Changing a minibinder against a glycine-rich domain-containing protein-like target

The starting design was a minibinder of 71 residues that set its first two helices against a mostly helical patch of its target, a protein from Candidatus Synechococcus spongiarum annotated as glycine-rich domain-containing protein-like. All structures and outcomes here were computed rather than measured, with shifts in binding reflecting how a model judged each interface.

The target sequence was: MAERRLWILSELDLEPIIVKAMDTEEGHGWALDFACRVSREYRRFLILCLENPDDPVVPSSLVDDFWHLHILDTQKYAEDCDRCFGEMLHHFPYFGMRGDDDAANLRKAWLKTLSLYQSTFGEAAPAKLWPHSNRCPNCGRRCNSVHGQGSESLFDERRPGLVDLQLDPVGTDIALVTAK

The starting binder sequence was: DFENMTLDEQAEYFRFLLKRHRYEVRHHGHHGHREERKELLRELRELLVEGFANGEADNAKIAAILEKLKQ

Here is the predicted structure of the unmutated complex.
């Protein structure tokens, strides 16, 4: 635990991800200073995931944007996750998209994440890098979570379908097959 | 002031020192101070590992090493 926190702070190499985040065509076009500041908050996000394995830790939208670029380098991401956690840190991209109860659970998980940030680092998450959002931010999930049916878990692994948006895909699929 | 840094801040500064060392090795060739700097970085890593494990850093030793590495 303590040695993994040190490794995340001092040895995890995020420079390739910073380079990608600065790219205007396939990244986010961030200036170097901003990308570095987001990368520092990303290390703190990883520490929150490390030290709170039973919580769905919810990043800010900016930290999540950085995290997506890390995940895209799947070989490095797998190696880094093994060093950070001894397991994959899974990205669940559908939190808050599965109805009103799920949206409420996302808001609760977000507020808990900000509380964990304060208790872990002794300061509030910087609002410019952890902006409040009611959109569906992603959460980090480690493999060791055990959540039973009917528990007070804020998170379950069900993926949404079009029926969750009250849409019927059958007509759309027929049109796509018959399109010219 | 190195003596007022938290463990987390010391670890973040250590990251900078590691990157600077790697750049200098890659781009400046052989330097007589390279081996001394490498040994100081190894010692600093061990003190940080111990500090994180115990929840309390040896700030005097860490600050002394940081002063030597500042040069």

On the binder's first helix, D8, A11, F14 and R15 gathered around the target's L9 and S10, while D8, E12 and K19 formed salt bridges with the target's R5, R40 and E15, respectively. On its second helix, L48, V49 and F52 surrounded the target's L6, and R45 paired with the target's E11. Every change was made to the binder, and each design was built on and compared with the running best, initially this starting design.

The first design carried R45E, reversing the charge of the arginine that paired with the target's E11. Predicted affinity fell. The glutamate only grazed the target's L6, the salt bridge was gone, and the binder's V49 also lost touch with L6. An acid probably made a poor neighbour for the target's E11.

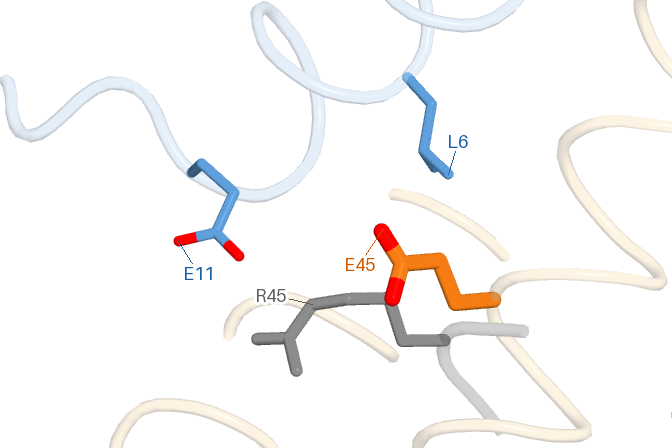
R45E beside target residues L6 and E11, with the old side chain in gray, the new one in orange and the target's residues in blue. In every panel, a dashed line is a polar contact in that particular model; some don't hold up in repeat predictions, and the text doesn't count them.

The next design combined D8F, A11R and L18V. D8 had bridged to the target's R5, both D8 and A11 had rested on its L9, and L18 had brushed its S10 and E11. The predicted effect was strongly negative, and the model could not place the binder with confidence. Losing a salt bridge while putting a charge beside a leucine may have hurt, but no single change could be blamed.

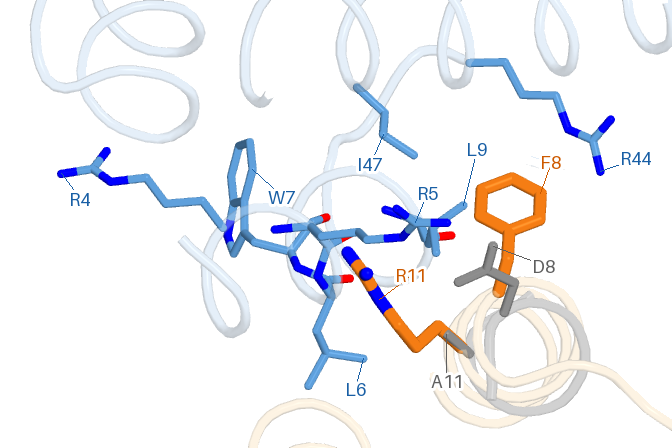
A11R and D8F, overlaid on the earlier design's pose, near target residues including R5, L6 and L9.

Then came A11Q, R15S and V49L. A11 had touched the target's L9, and V49 its E3 and L6. R15 had made a hydrogen bond to the backbone of the target's L9 and lain against its S10 and R43. By the model, this design was far less likely to bind. No reliable arrangement emerged, and the loss of that hydrogen bond was one possible cause among several.

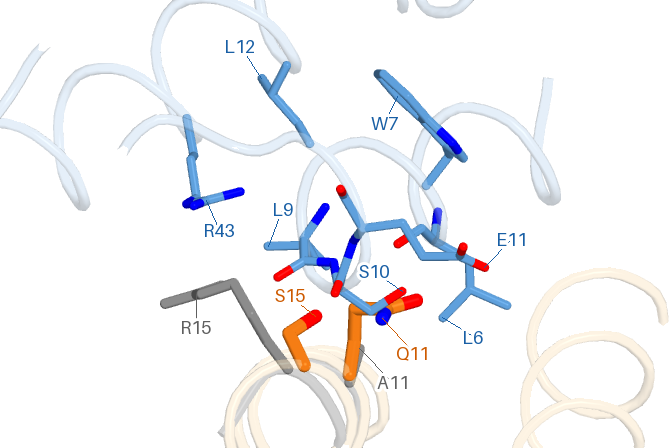
R15S and A11Q, overlaid on the earlier design's pose, with target residues including L9, S10 and R43.

R15M followed on its own, replacing the arginine that reached the backbone of the target's L9. Predicted affinity decreased sharply, and the binder's position became uncertain. Methionine is long and flexible, but its side chain cannot donate a hydrogen bond. This suggested that the arginine's polar tip mattered, even though it sat near the like charge of the target's R43.

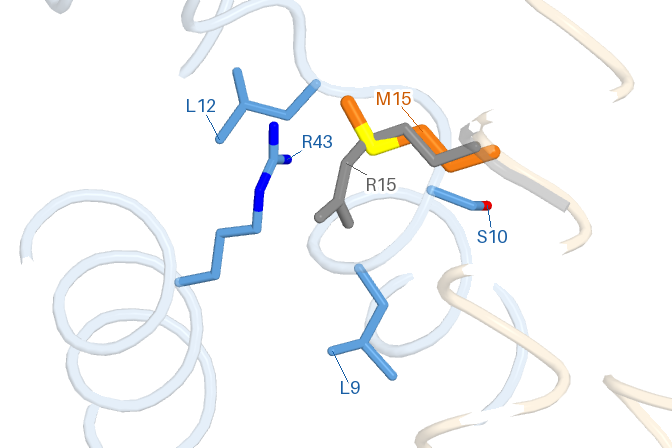
R15M with target residues L9, S10, L12 and R43.

Another design brought together A11I, F14M and F52R. A11 had met the target's L9, F14 its S10, and F52 had spread across its A2, R5, L6 and L9. The combination was predicted to weaken binding greatly and left no trustworthy contacts to inspect. Arginine plausibly suited neither the target's leucines nor its positive R5, although the other changes may have contributed.

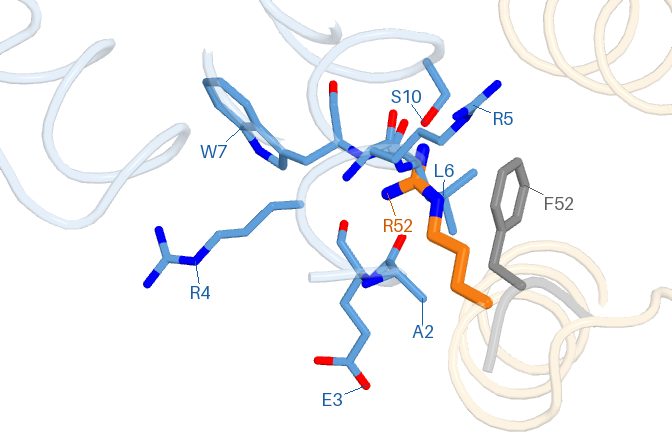
F52R, overlaid on the earlier design's pose, near target residues including A2, R5 and L6.

With R15D, an acid replaced the arginine lying by the target's L9, S10 and R43. Predicted affinity fell steeply, and the model settled on no dependable placement. One might have expected an acid to pair with the target's R43. But aspartate is short and, like methionine, has no side-chain donor for a backbone carbonyl, which probably outweighed any attraction.

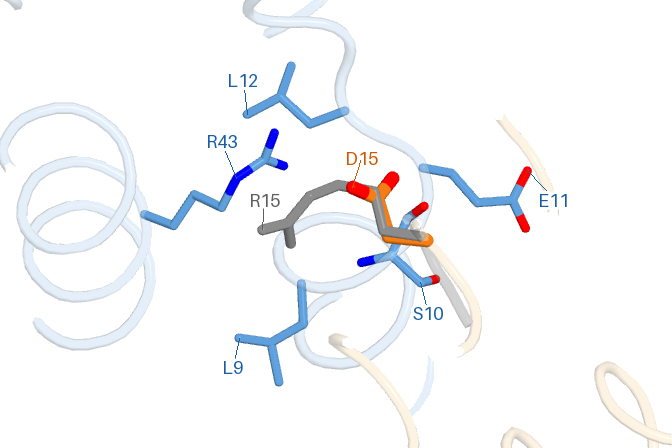
R15D, overlaid on the earlier design's pose, with target residues including L9, S10 and R43.

E12L, R15V and F52L came as a set. E12 had paired with the target's R40, R15 had bonded to its L9 backbone, and F52 had covered the patch around its L6. The predicted effect was large and negative, with the docking left in doubt. Removing R15 could have been enough, judging from the single changes, so little was learned about either leucine.

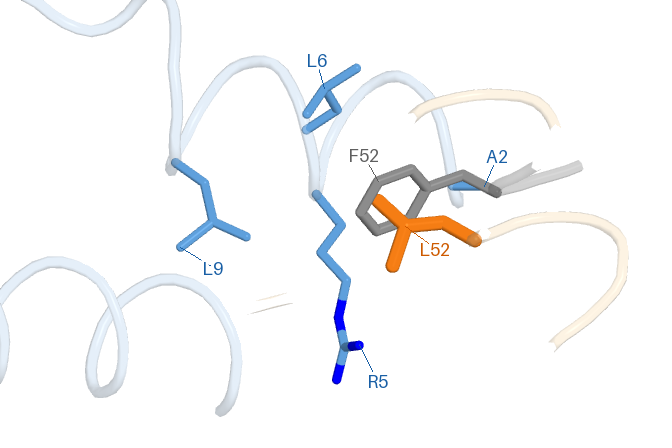
F52L with target residues A2, R5, L6 and L9.

A11F, F14Y and F52E altered the residues that touched the target's L9, its S10 and the patch around its L6, respectively. The model found this design much less likely to bind and could not position it reliably. The larger side chains may have crowded the interface, or glutamate may have been a poor cover for the target's leucines.

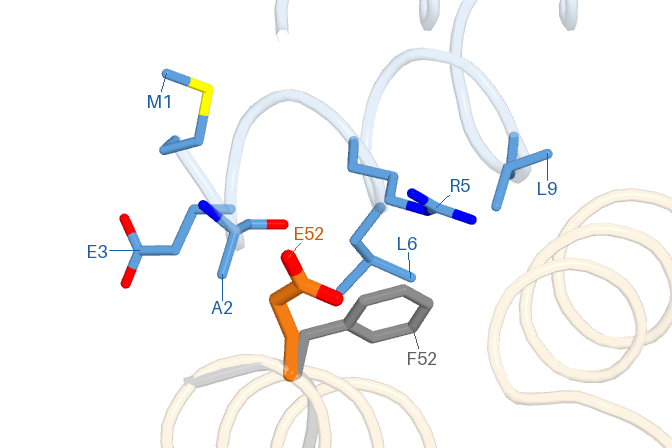
F52E, overlaid on the earlier design's pose, near target residues including A2, R5, L6 and L9.

F14W enlarged the ring that lay against the target's S10. Predicted affinity decreased. The tryptophan touched both S10 and E11 on the target, and the binder's E12 gained a contact with the target's L9. These added contacts did not explain the result, though a bulky ring may have fitted awkwardly on such a polar spot.

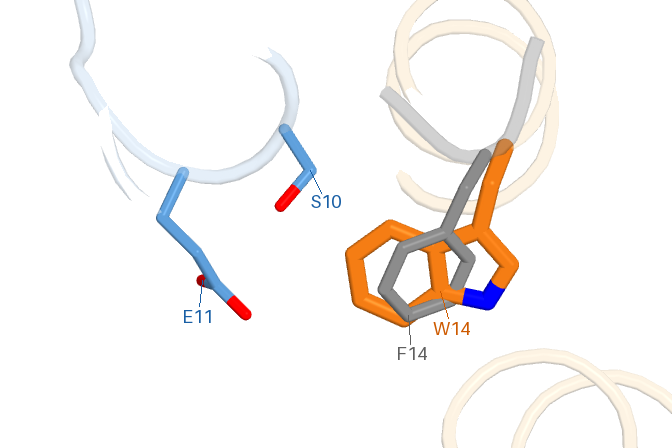
F14W with target residues S10 and E11.

R45V put a short, branched side chain in place of the arginine that bridged to the target's E11. This was predicted to weaken binding severely, and no clear placement remained. Valine had neither the reach nor the charge for a salt bridge. Since it fared worse than glutamate had, however, charge alone could not account for this position.

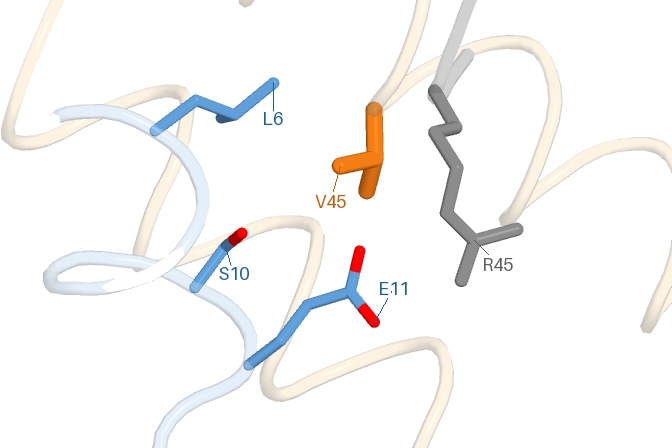
R45V, overlaid on the earlier design's pose, with target residues L6, S10 and E11.

L48V shortened a side chain that rested on the target's L6. The predicted effect was negative. Valine still touched L6, so the contacts offered no clear reason. Its shorter reach or its lower preference for helices might have played a part.

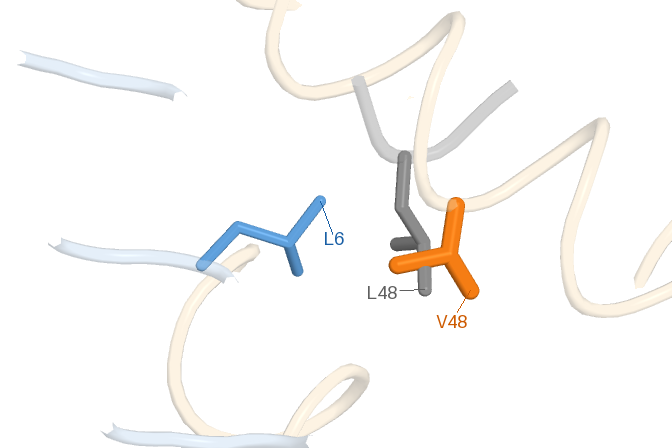
L48V with target residue L6.

F52M exchanged the ring covering the target's A2, R5, L6 and L9 for a flexible nonpolar chain. Predicted affinity rose, and this design became the running best. Methionine kept the target's A2, R5 and L6 but let go of L9. Meanwhile the binder's R45 settled against the target's E11 and gained a salt bridge to its E3, while also nearing its positive R83. The slimmer side chain may have let the second helix seat more comfortably.

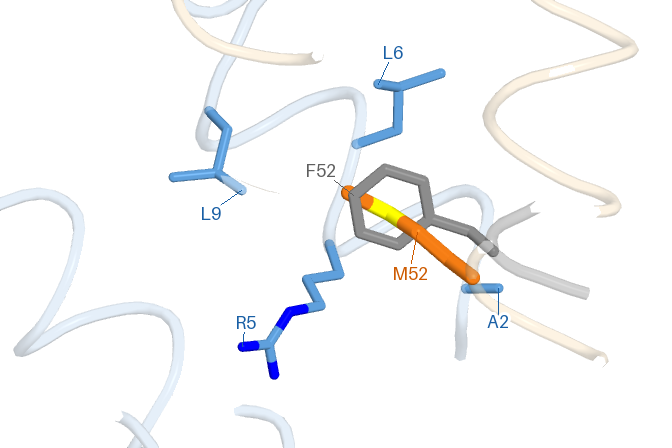
F52M with target residues A2, R5, L6 and L9.

With M52 carried forward, R34A removed a second-helix arginine that had no lasting contact with the target. Predicted affinity was essentially unchanged, and the change was not kept. The alanine made no regular contact either, as suited a position outside the interface.

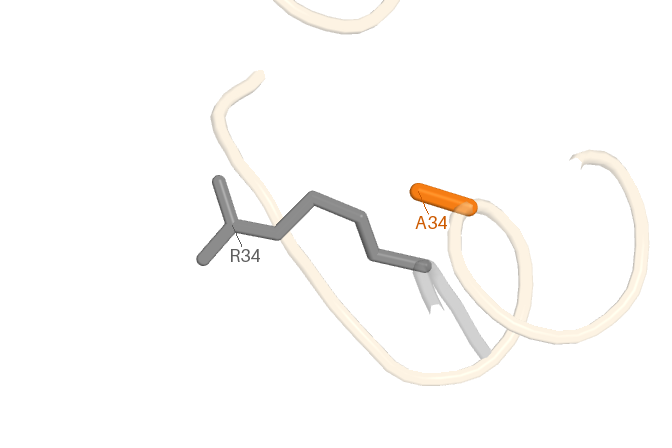
R34A, with no target residue close enough to be drawn.

D8N, F14N and R15T all fell on the first helix, where D8 had paired with the target's R5, F14 had touched its S10, and R15 had bonded to its L9 backbone. Predicted affinity fell a long way, and the model was unsure where the binder belonged. This agreed with every earlier loss of R15, although the asparagines could have added to the damage.

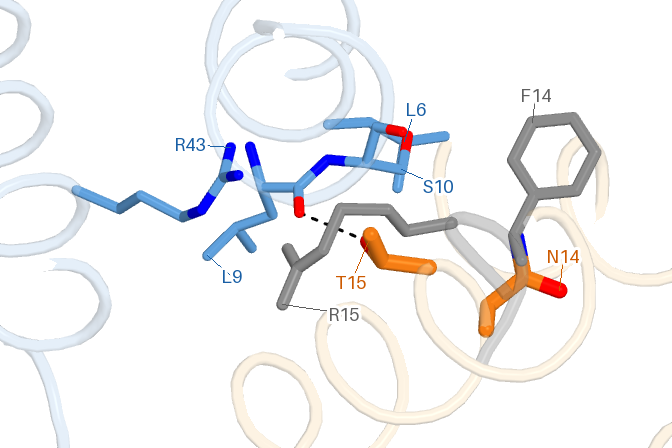
R15T and F14N with target residues L6, L9, S10 and R43.

Next were F14L, V49L and A53E. F14 had lain on the target's S10, V49 on its E3 and L6, and A53 had only just reached its A2. By the model, this design was more likely to bind, and it became the running best with all three changes. L14 kept the contact with the target's S10, L49 added its A2, and E53 also leaned on A2. The binder's R45 lost its hold on the target's E11 and moved clear of R83, while keeping the bridge to E3. Fuller coverage of A2 may have helped, but no change was isolated.

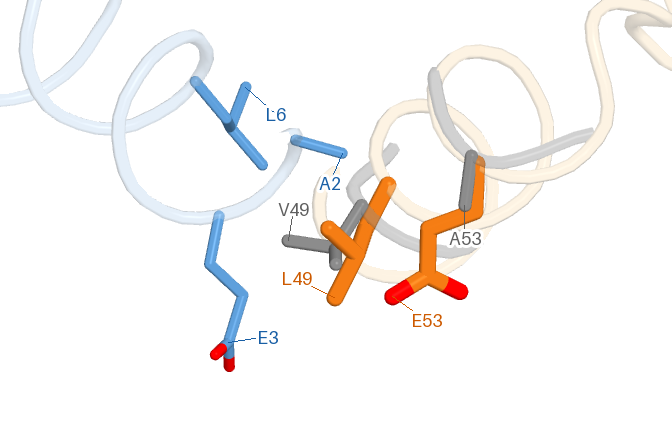
V49L and A53E with target residues A2, E3 and L6.

R34A then returned alongside I62M and E67D, both on the third helix. None of the old residues had consistently touched the target. The predicted effect was positive, and all three were carried into the running best. The new residues also stayed off the interface, but the binder's R45 regained its salt bridge with the target's E11. A subtle shift of the helices was possible, although direct contacts at the changed positions explained nothing.

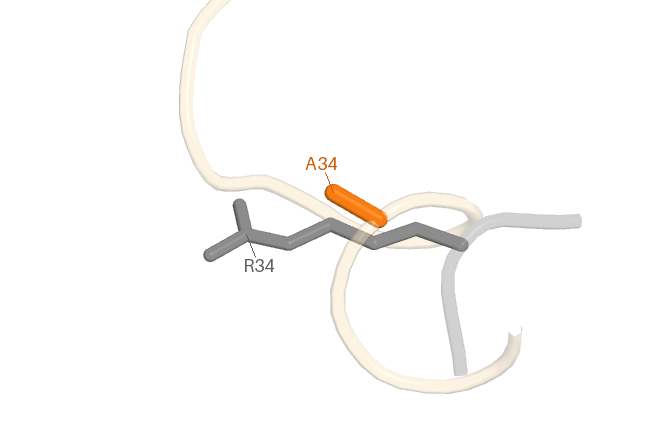
R34A, with no target residue near enough to appear.

L49Y placed an aromatic ring where leucine had touched the target's A2, E3 and L6. The change was predicted to weaken binding and was dropped. Tyrosine kept A2 and E3 but lost L6, which both valine and leucine had reached, suggesting that this nonpolar contact was the useful one.

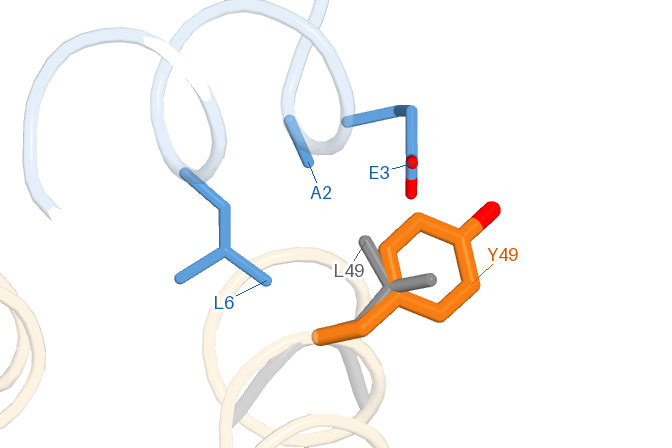
L49Y with target residues A2, E3 and L6.

M52W replaced a methionine that, in the running best, rested only on the target's L6. Predicted affinity decreased greatly. Tryptophan spread over the target's R5, L6 and L9, but the binder's R45 lost its bridge to the target's E3. That bridge had also been absent with the original phenylalanine, so a large ring here may have held the second helix in a less favorable position.

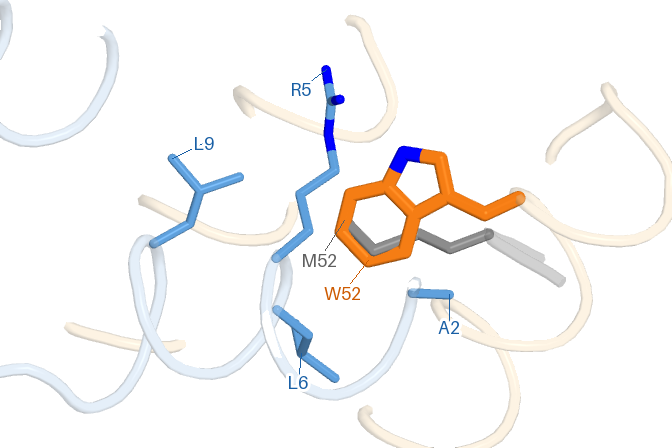
M52W with target residues A2, R5, L6 and L9.

The best design overall was therefore the one that had gathered F52M, then F14L, V49L and A53E, and then R34A, I62M and E67D. Its predicted affinity was far higher than that of the starting design, and its interface was modelled with confidence.

Its sequence was: DFENMTLDEQAEYLRFLLKRHRYEVRHHGHHGHAEERKELLRELRELLLEGMENGEADNAKMAAILDKLKQ

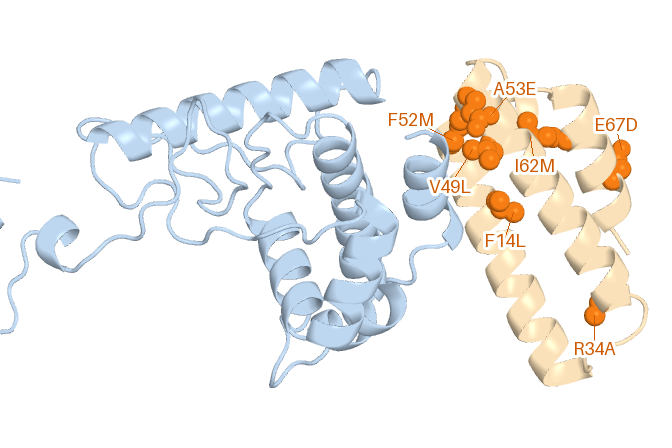
The whole final complex, with the target in pale blue, the binder in pale orange and the side chains that differ from the start as orange spheres.

What, then, did this target want from a binder? On the first helix, the predictions favored arginine at position 15, where it could donate a hydrogen bond to the backbone of the target's L9. Around it, the best design kept a small A11 against the target's L9, leucine at position 14 against its S10, and D8, E12 and K19 opposite its R5, R40 and E15, although the value of each of these was never isolated. On the second helix, the predictions favored arginine at position 45, within reach of the target's E3 and E11, and medium-sized nonpolar side chains around its L6, namely leucine at 48, methionine at 52 and, less certainly, leucine at 49.

The predictions argued against replacing either of those arginines, shortening position 48 to valine, or introducing large rings, whether tryptophan at 14 or 52 or tyrosine at 49. They favored a snug nonpolar fit around the target's L6, flanked by long polar side chains, over bulk that merely touched more of the target.